# Pairing a minibinder with a strand of a bacterial anti-sigma factor

A glutamate, flanked by a small glycine and alanine, stood out from the strand at the center of this site on a bacterial anti-sigma factor. A 66-residue minibinder was modelled against it. All structures and outcomes described here were predicted by computation, and none was checked by experiment.

Target sequence: MKKYMLLAAASLFLGLTGCAKEVVVPPSAELPAVIGEAKATKDPNGNTRVRLRVEHMAPPQNLQPPKSVYVVWVETPEKQRFNLGQLRVDEKRRGQLDATTAFKVFRLVVTPEDFPTVTEPTGPEVLATGVLEAK

Starting binder: SDDDANMTKQRFIVAPDGNTYWFQRRGGDDPDDDEYRYSNDDGDDRRFRSRREFRRYYRRFLRRLQ

A model of the two together, with the target as the first chain:
Amino acid sequence: MKKYMLLAAASLFLGLTGCAKEVVVPPSAELPAVIGEAKATKDPNGNTRVRLRVEHMAPPQNLQPPKSVYVVWVETPEKQRFNLGQLRVDEKRRGQLDATTAFKVFRLVVTPEDFPTVTEPTGPEVLATGVLEAK
Amino acid sequence: SDDDANMTKQRFIVAPDGNTYWFQRRGGDDPDDDEYRYSNDDGDDRRFRSRREFRRYYRRFLRRLQ
């Protein structure tokens, strides 16, 4: 619930930063922690290859409210977010993404969404990495 | 070999309480220059000089989640 405290406080700060987020729905309290691994490496063309794996991830249809997909975003230091693709969660609650981006320094952020082709996040951030930089 | 030299690898854990914990190894120019770092949402930040200390800390952390 610590990540949700800003949302509860934001009800009193309507319109301050213009960055009010939806109420974040945590993973089921009865499920184990979500565990993930992100790797960033430089490819031969000077782009960054990103490999993300997660375990114990609830399917997006099991969220409240239910969502259709998880979208992975590349977030730049300037806080711009670009759709990197879907994090597809299987029946064993495992997810992975293998993708390429032109950005060198970024975070990965995952949001549940109604469509895989959204150009901006609309769902709450359910998972985020720290800063990744391929050398 | 190459998977260690020029790679940033980050393991992260989103606990049921919503806190996120990051364990990062970032490759340096030389293997002896690798950086090992732990951080979390509460502002804790710790760096390790050796891989052994980092792995020990990570394993101890995982046991506490059990």

That glutamate was the target's Glu37, initially salt-bridged to binder Lys9 and Arg11. Along the binder's first strand, Thr8, Gln10, Phe12 and Val14 formed backbone hydrogen bonds with target Ala40, Ala38, Gly36 and Val34, respectively. From the second strand, binder Trp22 reached target Ala128 through Gly130, and binder Arg26 met target Glu133.

Every replacement was in the binder. Each variant was built from, and compared with, the incumbent, meaning the best design up to that point.

## Gln10→Trp

Gln10, in the first strand, lay against target Thr129, Gly130 and Leu132 and hydrogen-bonded to the Gly130 backbone. Replacing it with tryptophan was computed to be strongly unfavorable. The variant could not be placed reliably on the target. The large ring probably did not fit where the slender glutamine had tucked against the target loop.

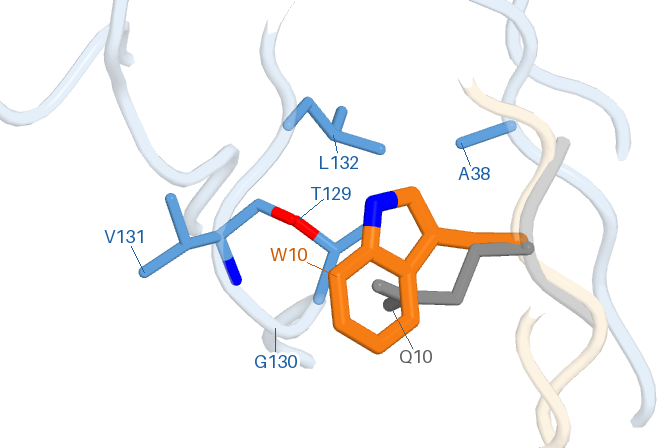
Gln10→Trp overlaid on the incumbent's pose, with the old side chain gray, the new one orange, and target Ala38 and Thr129 through Leu132 blue. Throughout, dashed lines are the polar contacts of just the one model drawn; a bond that most other predictions lack is treated as absent in the text.

## Arg11→Asn

Arg11, next along the strand, rested against target Glu37 in a salt bridge. With asparagine there, the modelled interface improved, and this variant became the incumbent. Asn11 only grazed target Gly36 and Glu37, so the contacts did not explain the gain. With binder Lys9 already paired to that glutamate, a second long, flexible cation may have offered little.

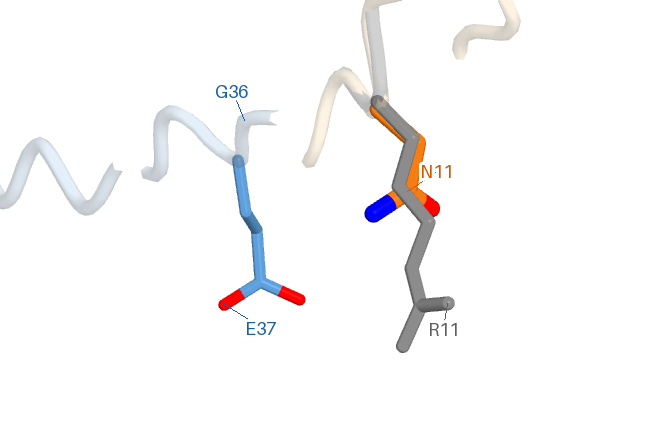
Arg11→Asn beside target Gly36 and Glu37.

## Thr8→Phe

At the start of the first strand, Thr8 paired with target Ala40 and hydrogen-bonded to the backbone of target Glu133. Phenylalanine made the modelled interface deteriorate sharply. The pairing survived and the ring met target Val131, Leu132 and Glu133, but the bond to Glu133 disappeared, and binder Arg26 no longer leaned on that residue. The added bulk may have crowded the target loop.

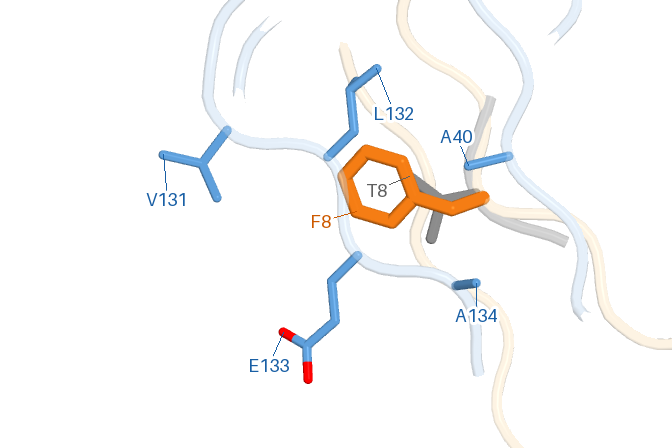
Thr8→Phe with target Ala40 and Val131 through Ala134.

## Met7→Asp, Pro16→Ile and Asp29→Glu

Three loop residues changed together: Met7 had lain across target Lys39 and Thr41, Pro16 had touched target Ala33, and Asp29 had no lasting partner. The combination was computed to be highly unfavorable. No dependable arrangement of the complex emerged. Losing methionine's nonpolar surface or proline's rigidity could have mattered, but neither was isolated.

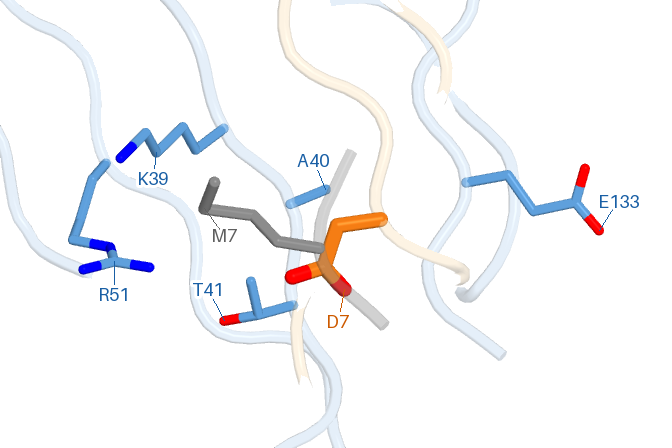
Met7→Asp near target Lys39, Thr41 and Arg51.

## Met7→Leu, Thr8→Val and Gly28→Gln

Met7 covered target Lys39 and Thr41, Thr8 bonded to the backbones of target Ala40 and Glu133, and loop residue Gly28 made no consistent contact. This set was computed to be favorable, and all three replacements were carried forward. Leu7 kept only the Lys39 contact, and Val8 only the Ala40 pairing. Binder Arg26 traded its salt bridge and packing with target Glu133 for a bond to that residue's backbone. Valine's preference for strands may have helped, although the credit could not be divided.

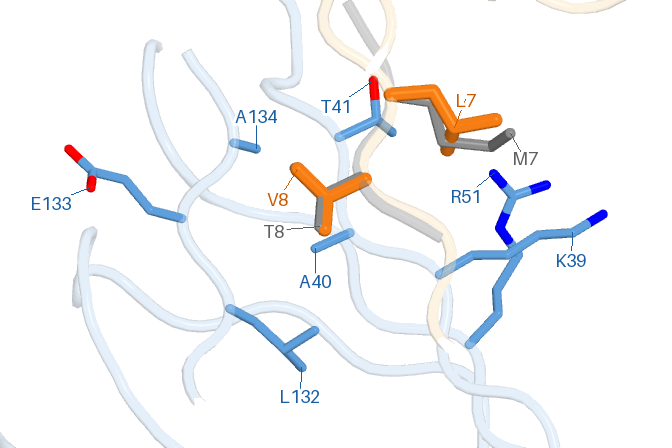
Met7→Leu and Thr8→Val among target Lys39, Ala40, Thr41 and Glu133.

## Asn6→Gly, Asn11→Gln and Gln28→Val

Asn6, in the opening loop, leaned on target Lys135, while Asn11 skimmed target Gly36 and Glu37, and Gln28 had no regular partner. The modelled interface deteriorated greatly. Gln11 settled against target Glu37 and binder Gln10 against target Thr129, but Gly6 made only faint contacts and binder Leu7 left target Lys39. Glycine may have loosened the loop, though the other replacements could also have contributed.

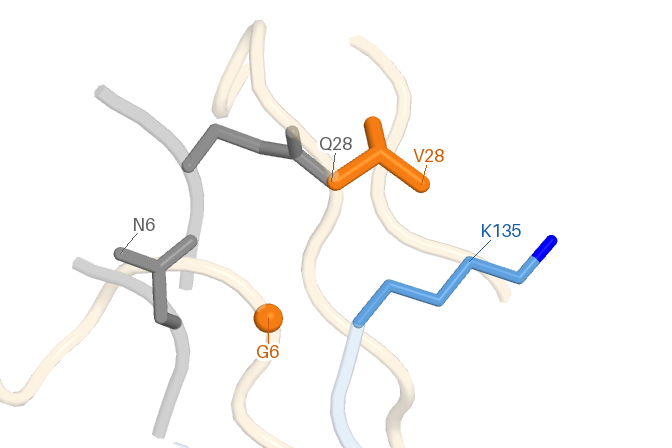
Asn6→Gly and Gln28→Val, shown with target Lys135.

## Val8→Phe

Val8 held target Ala40 through its backbone alone. Phenylalanine in its place was computed to be unfavorable. The ring reached target Leu132 and Glu133, binder Leu7 gained target Thr41, and binder Arg26 returned from the Glu133 backbone to a salt bridge. Meanwhile, binder Asn6 lost target Lys135, and binder Lys9 lost its salt bridge to target Glu37. Accommodating a ring here again seemed to disturb its neighbors.

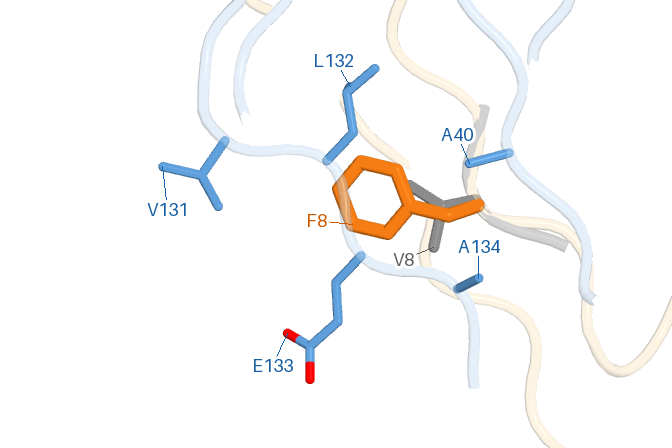
Val8→Phe beside target Ala40, Leu132 and Glu133.

## Phe61→Thr

Phe61 sat in the binder's helix without any persistent target contact. When it became threonine, the modelled interface improved, giving a new incumbent. Thr61 did not engage the target either, but binder Leu62 now met target Ile35 and binder Asn11 hydrogen-bonded to target Glu37, while binder Phe12 lost target Val54. The effect was probably indirect, with the smaller side chain letting the helix settle differently.

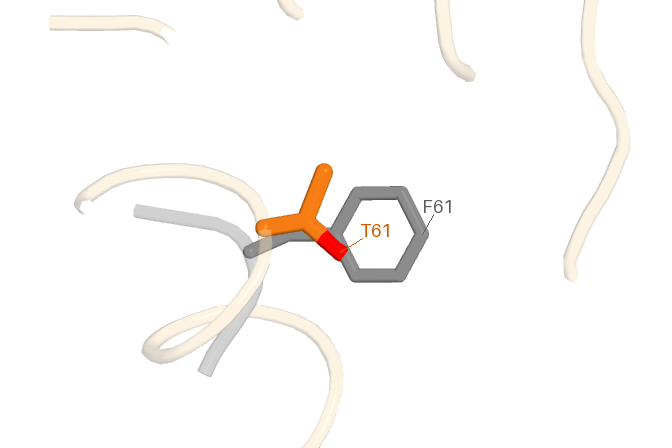
Phe61→Thr, with no target residue near enough to be drawn.

## Thr20→Asp

Thr20, in the second strand, brushed target Ala128. Aspartate here was computed to be unfavorable. It formed a salt bridge with target Lys3, binder Asn19 bonded to target Lys2, and binder Phe12 regained target Val54. Binder Ile13 also took over from Leu62 against target Ile35. Aspartate generally suits strands poorly, a cost that may have outweighed the new contacts.

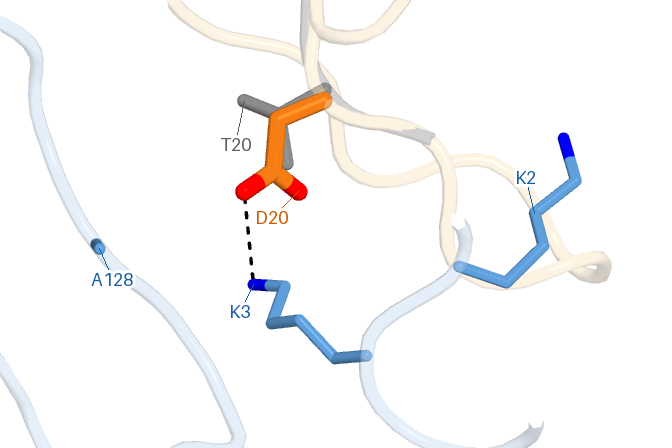
Thr20→Asp with target Lys2, Lys3 and Ala128.

## Asp41→Val

Loop residue Asp41 had formed a salt bridge with target Lys3 in the starting design but had no stable target partner in the incumbent. With valine, the modelled interface deteriorated severely, and the binder's placement became uncertain. Direct contacts offered no explanation. Aspartate often stabilizes turns by bonding to nearby backbone, so it may have supported the binder's own fold.

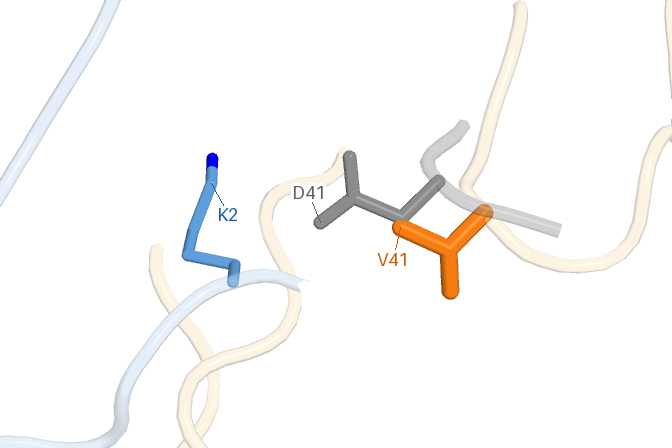
Asp41→Val overlaid on the incumbent's pose, with target Lys2.

## Pro16→Ile, Gln24→Asp and Asp41→Ala

Pro16 rested on target Ala33, Gln24 in the second strand lightly touched target Val131, and Asp41 lacked a lasting contact. Together, their replacements were computed to be very unfavorable. No trustworthy complex was predicted. Both Pro16→Ile and the loss of Asp41 had accompanied such a result before, making altered loops a plausible but unproven cause.

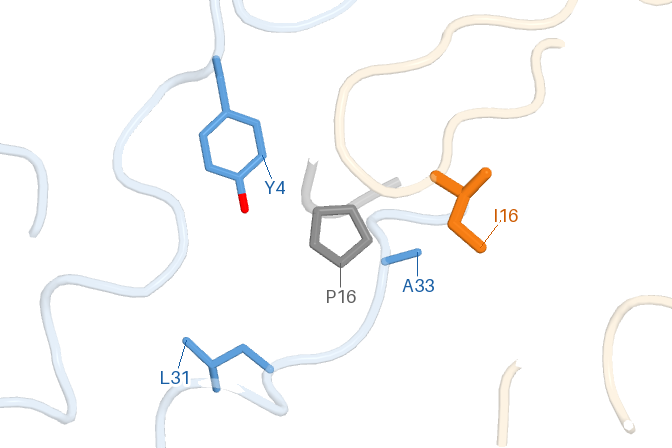
Pro16→Ile overlaid on the incumbent's pose, near target Tyr4, Leu31 and Ala33.

## Asn11→Gly

In the incumbent, Asn11 hydrogen-bonded to target Glu37. Removing its side chain made the modelled interface deteriorate markedly. Gly11 scarcely reached target Gly36 and Glu37, although binder Phe12 regained target Val54. Glycine likely cost both the hydrogen bond and some of the stiffness that kept the strand ready to pair.

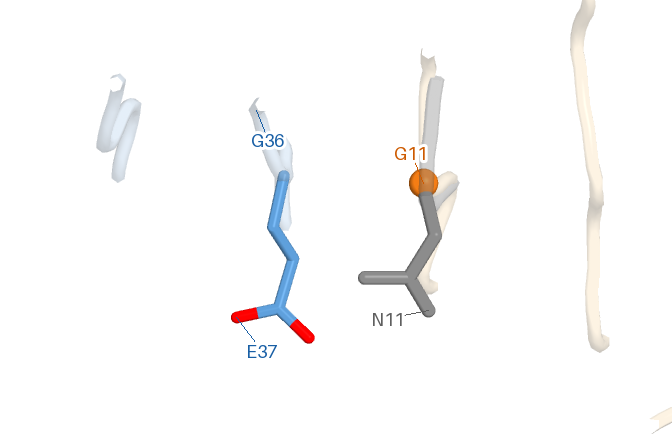
Asn11→Gly opposite target Gly36 and Glu37.

## Thr20→Ser

Thr20, in marginal contact with target Ala128, lost a methyl group in becoming serine. The modelled interface was essentially unchanged in quality, and the incumbent stayed. Ser20 touched Ala128 just as lightly, while binder Phe12 gained target Val54 and binder Gln10 lost a bond to the backbone of target Val131. The methyl group apparently mattered little.

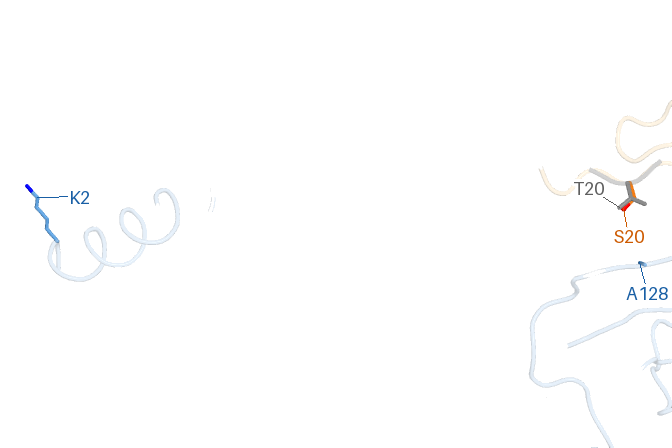
Thr20→Ser with target Lys2 and Ala128.

## Asn11→Tyr, Gln24→His and Asn40→Asp

Asn11 bonded to target Glu37, Gln24 grazed target Val131, and Asn40, in the third strand, had no consistent target partner. The variant was computed to be strongly unfavorable. Tyr11 lay against Glu37 without the hydrogen bond, while His24 and Asp40 added no contacts. Despite extra packing by binder Val8 and Phe12, binder Lys9 came close to the like-charged target Lys39. That repulsion and the lost bond may both have contributed.

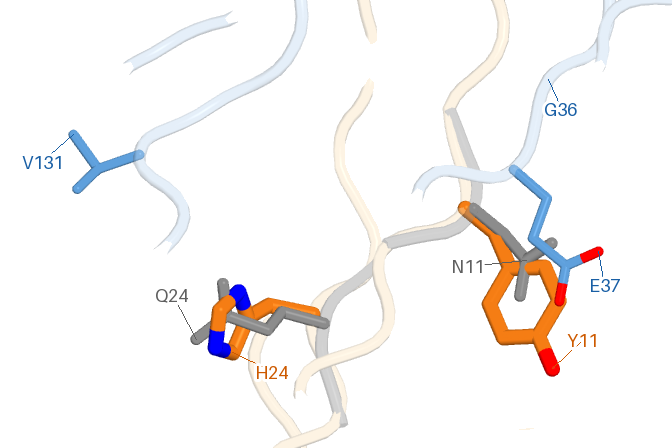
Asn11→Tyr and Gln24→His with target Gly36, Glu37 and Val131.

## Val8→Asp

Val8, backbone-paired with target Ala40, was exchanged for aspartate. The modelled interface deteriorated. Asp8 kept the pairing, touched target Leu132 and Glu133, and bonded to the Glu133 backbone. Binder Arg26 lost its own bond there, and binder Trp22 lost target Gly130. A negative charge probably sat poorly between a leucine and a glutamate.

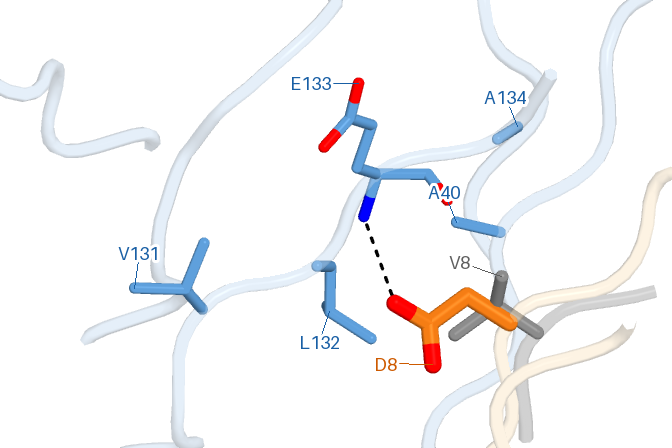
Val8→Asp near target Ala40, Leu132 and Glu133.

## Ile13→Val, Val14→Tyr and Thr20→Tyr

Toward the end of the first strand, Ile13 skimmed target Ala33 and Val34, and Val14 paired with the Val34 backbone. Thr20 just reached target Ala128. Replacing all three was computed to be highly unfavorable, leaving no well-defined position for the binder. Two tyrosines on neighboring strands may have overcrowded this end of the interface.

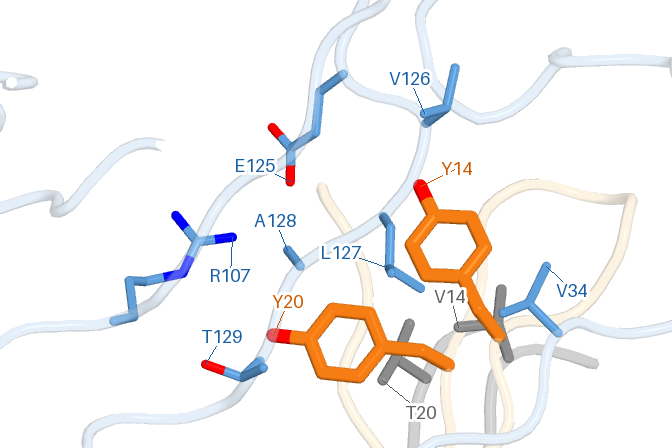
Val14→Tyr and Thr20→Tyr with target Val34, Arg107 and Glu125 through Thr129.

## Val8→Thr, Lys9→Ser and Asn11→Leu

Along the first strand, Val8 paired with target Ala40, Lys9 lay against target Glu37 and Lys39, and Asn11 bonded to Glu37. The modelled interface deteriorated steeply. Thr8 bonded to the backbone of target Glu133 in place of binder Arg26, Ser9 hardly reached the target, and Leu11 met Glu37 without a hydrogen bond. Depriving that glutamate of both polar neighbors was one plausible cause.

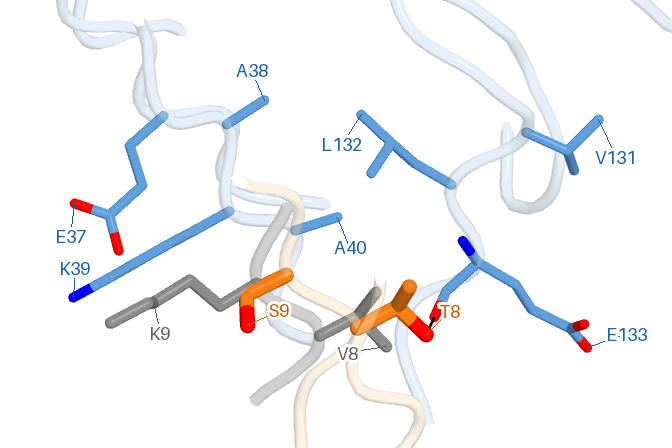
Val8→Thr and Lys9→Ser beside target Glu37 through Ala40 and Glu133.

## Asp2→Tyr, Ile13→Phe and Gln24→Met

All three original residues made only glancing contacts: Asp2, in the opening loop, with target Lys39, Ile13 with target Ala33 and Val34, and Gln24 with target Val131. Their replacement was computed to be very unfavorable. Tyr2 had no lasting partner and Met24 remained peripheral, but Phe13 met target Ile35, and binder Leu7 and Val8 gained packing. These contacts did not account for the decline.

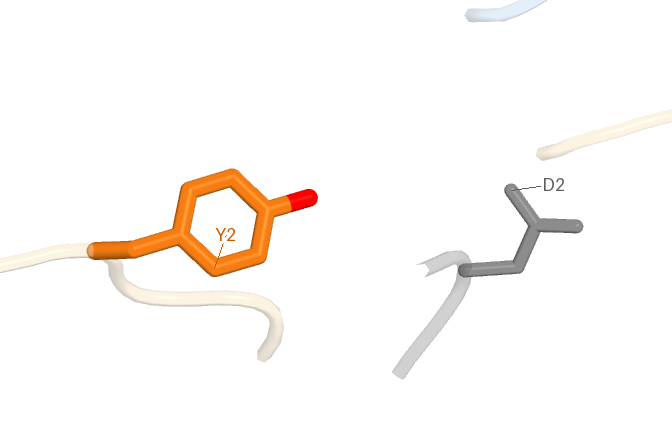
Asp2→Tyr, with the incumbent overlaid on the variant's pose and no target residue close enough to be drawn.

## The resulting design

The best design overall was the incumbent established by Phe61→Thr, which also carried Met7→Leu, Thr8→Val, Arg11→Asn and Gly28→Gln. It was computed to be far more favorable than the start, and its interface was predicted with confidence.

Final binder: SDDDANLVKQNFIVAPDGNTYWFQRRGQDDPDDDEYRYSNDDGDDRRFRSRREFRRYYRRTLRRLQ

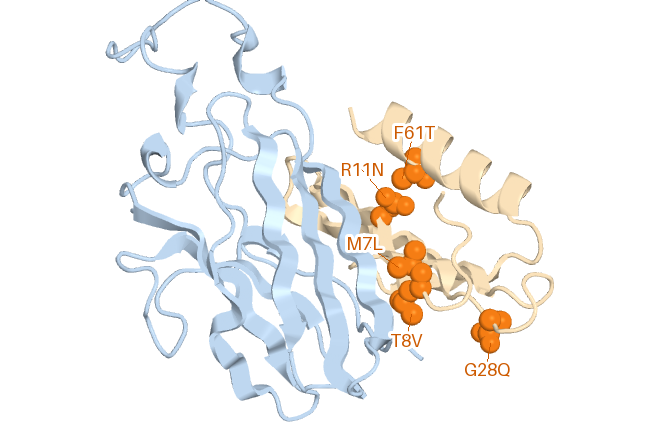
The final complex, with the target pale blue, the binder pale orange and the side chains that differ from the start as orange spheres.

## What this target wanted from a binder

The predictions favored a strand whose positions 8, 10, 12 and 14 paired with target Ala40, Ala38, Gly36 and Val34. Binder Gln10 supplied a slim polar side chain, bonding to the backbones of target Gly130 and Val131. Binder Phe12 set an aromatic ring against target Leu52, Leu127 and Thr129, while binder Trp22 and Arg26 bonded to the backbones of target Ala128 and Glu133. Those three binder residues were never varied, so their importance was inferred from contacts alone.

Opposite target Glu37, the predictions favored asparagine at binder position 11 over arginine or glycine, with Lys9 alongside. Compact valine suited position 8, and either threonine or serine suited position 20. At the margins, nonpolar binder Leu7, Pro16 and Leu62 covered target Lys39, Ala33 and Ile35. Binder Asp41 and Thr61 were preferred despite making no sustained target contact.

The predictions argued against tryptophan at binder position 10, phenylalanine or aspartate at 8, glycine at 11, aspartate at 20 and valine at 41. Added contacts often accompanied poorer outcomes, suggesting that a well-shaped pairing strand mattered more than extra bulk or another salt bridge.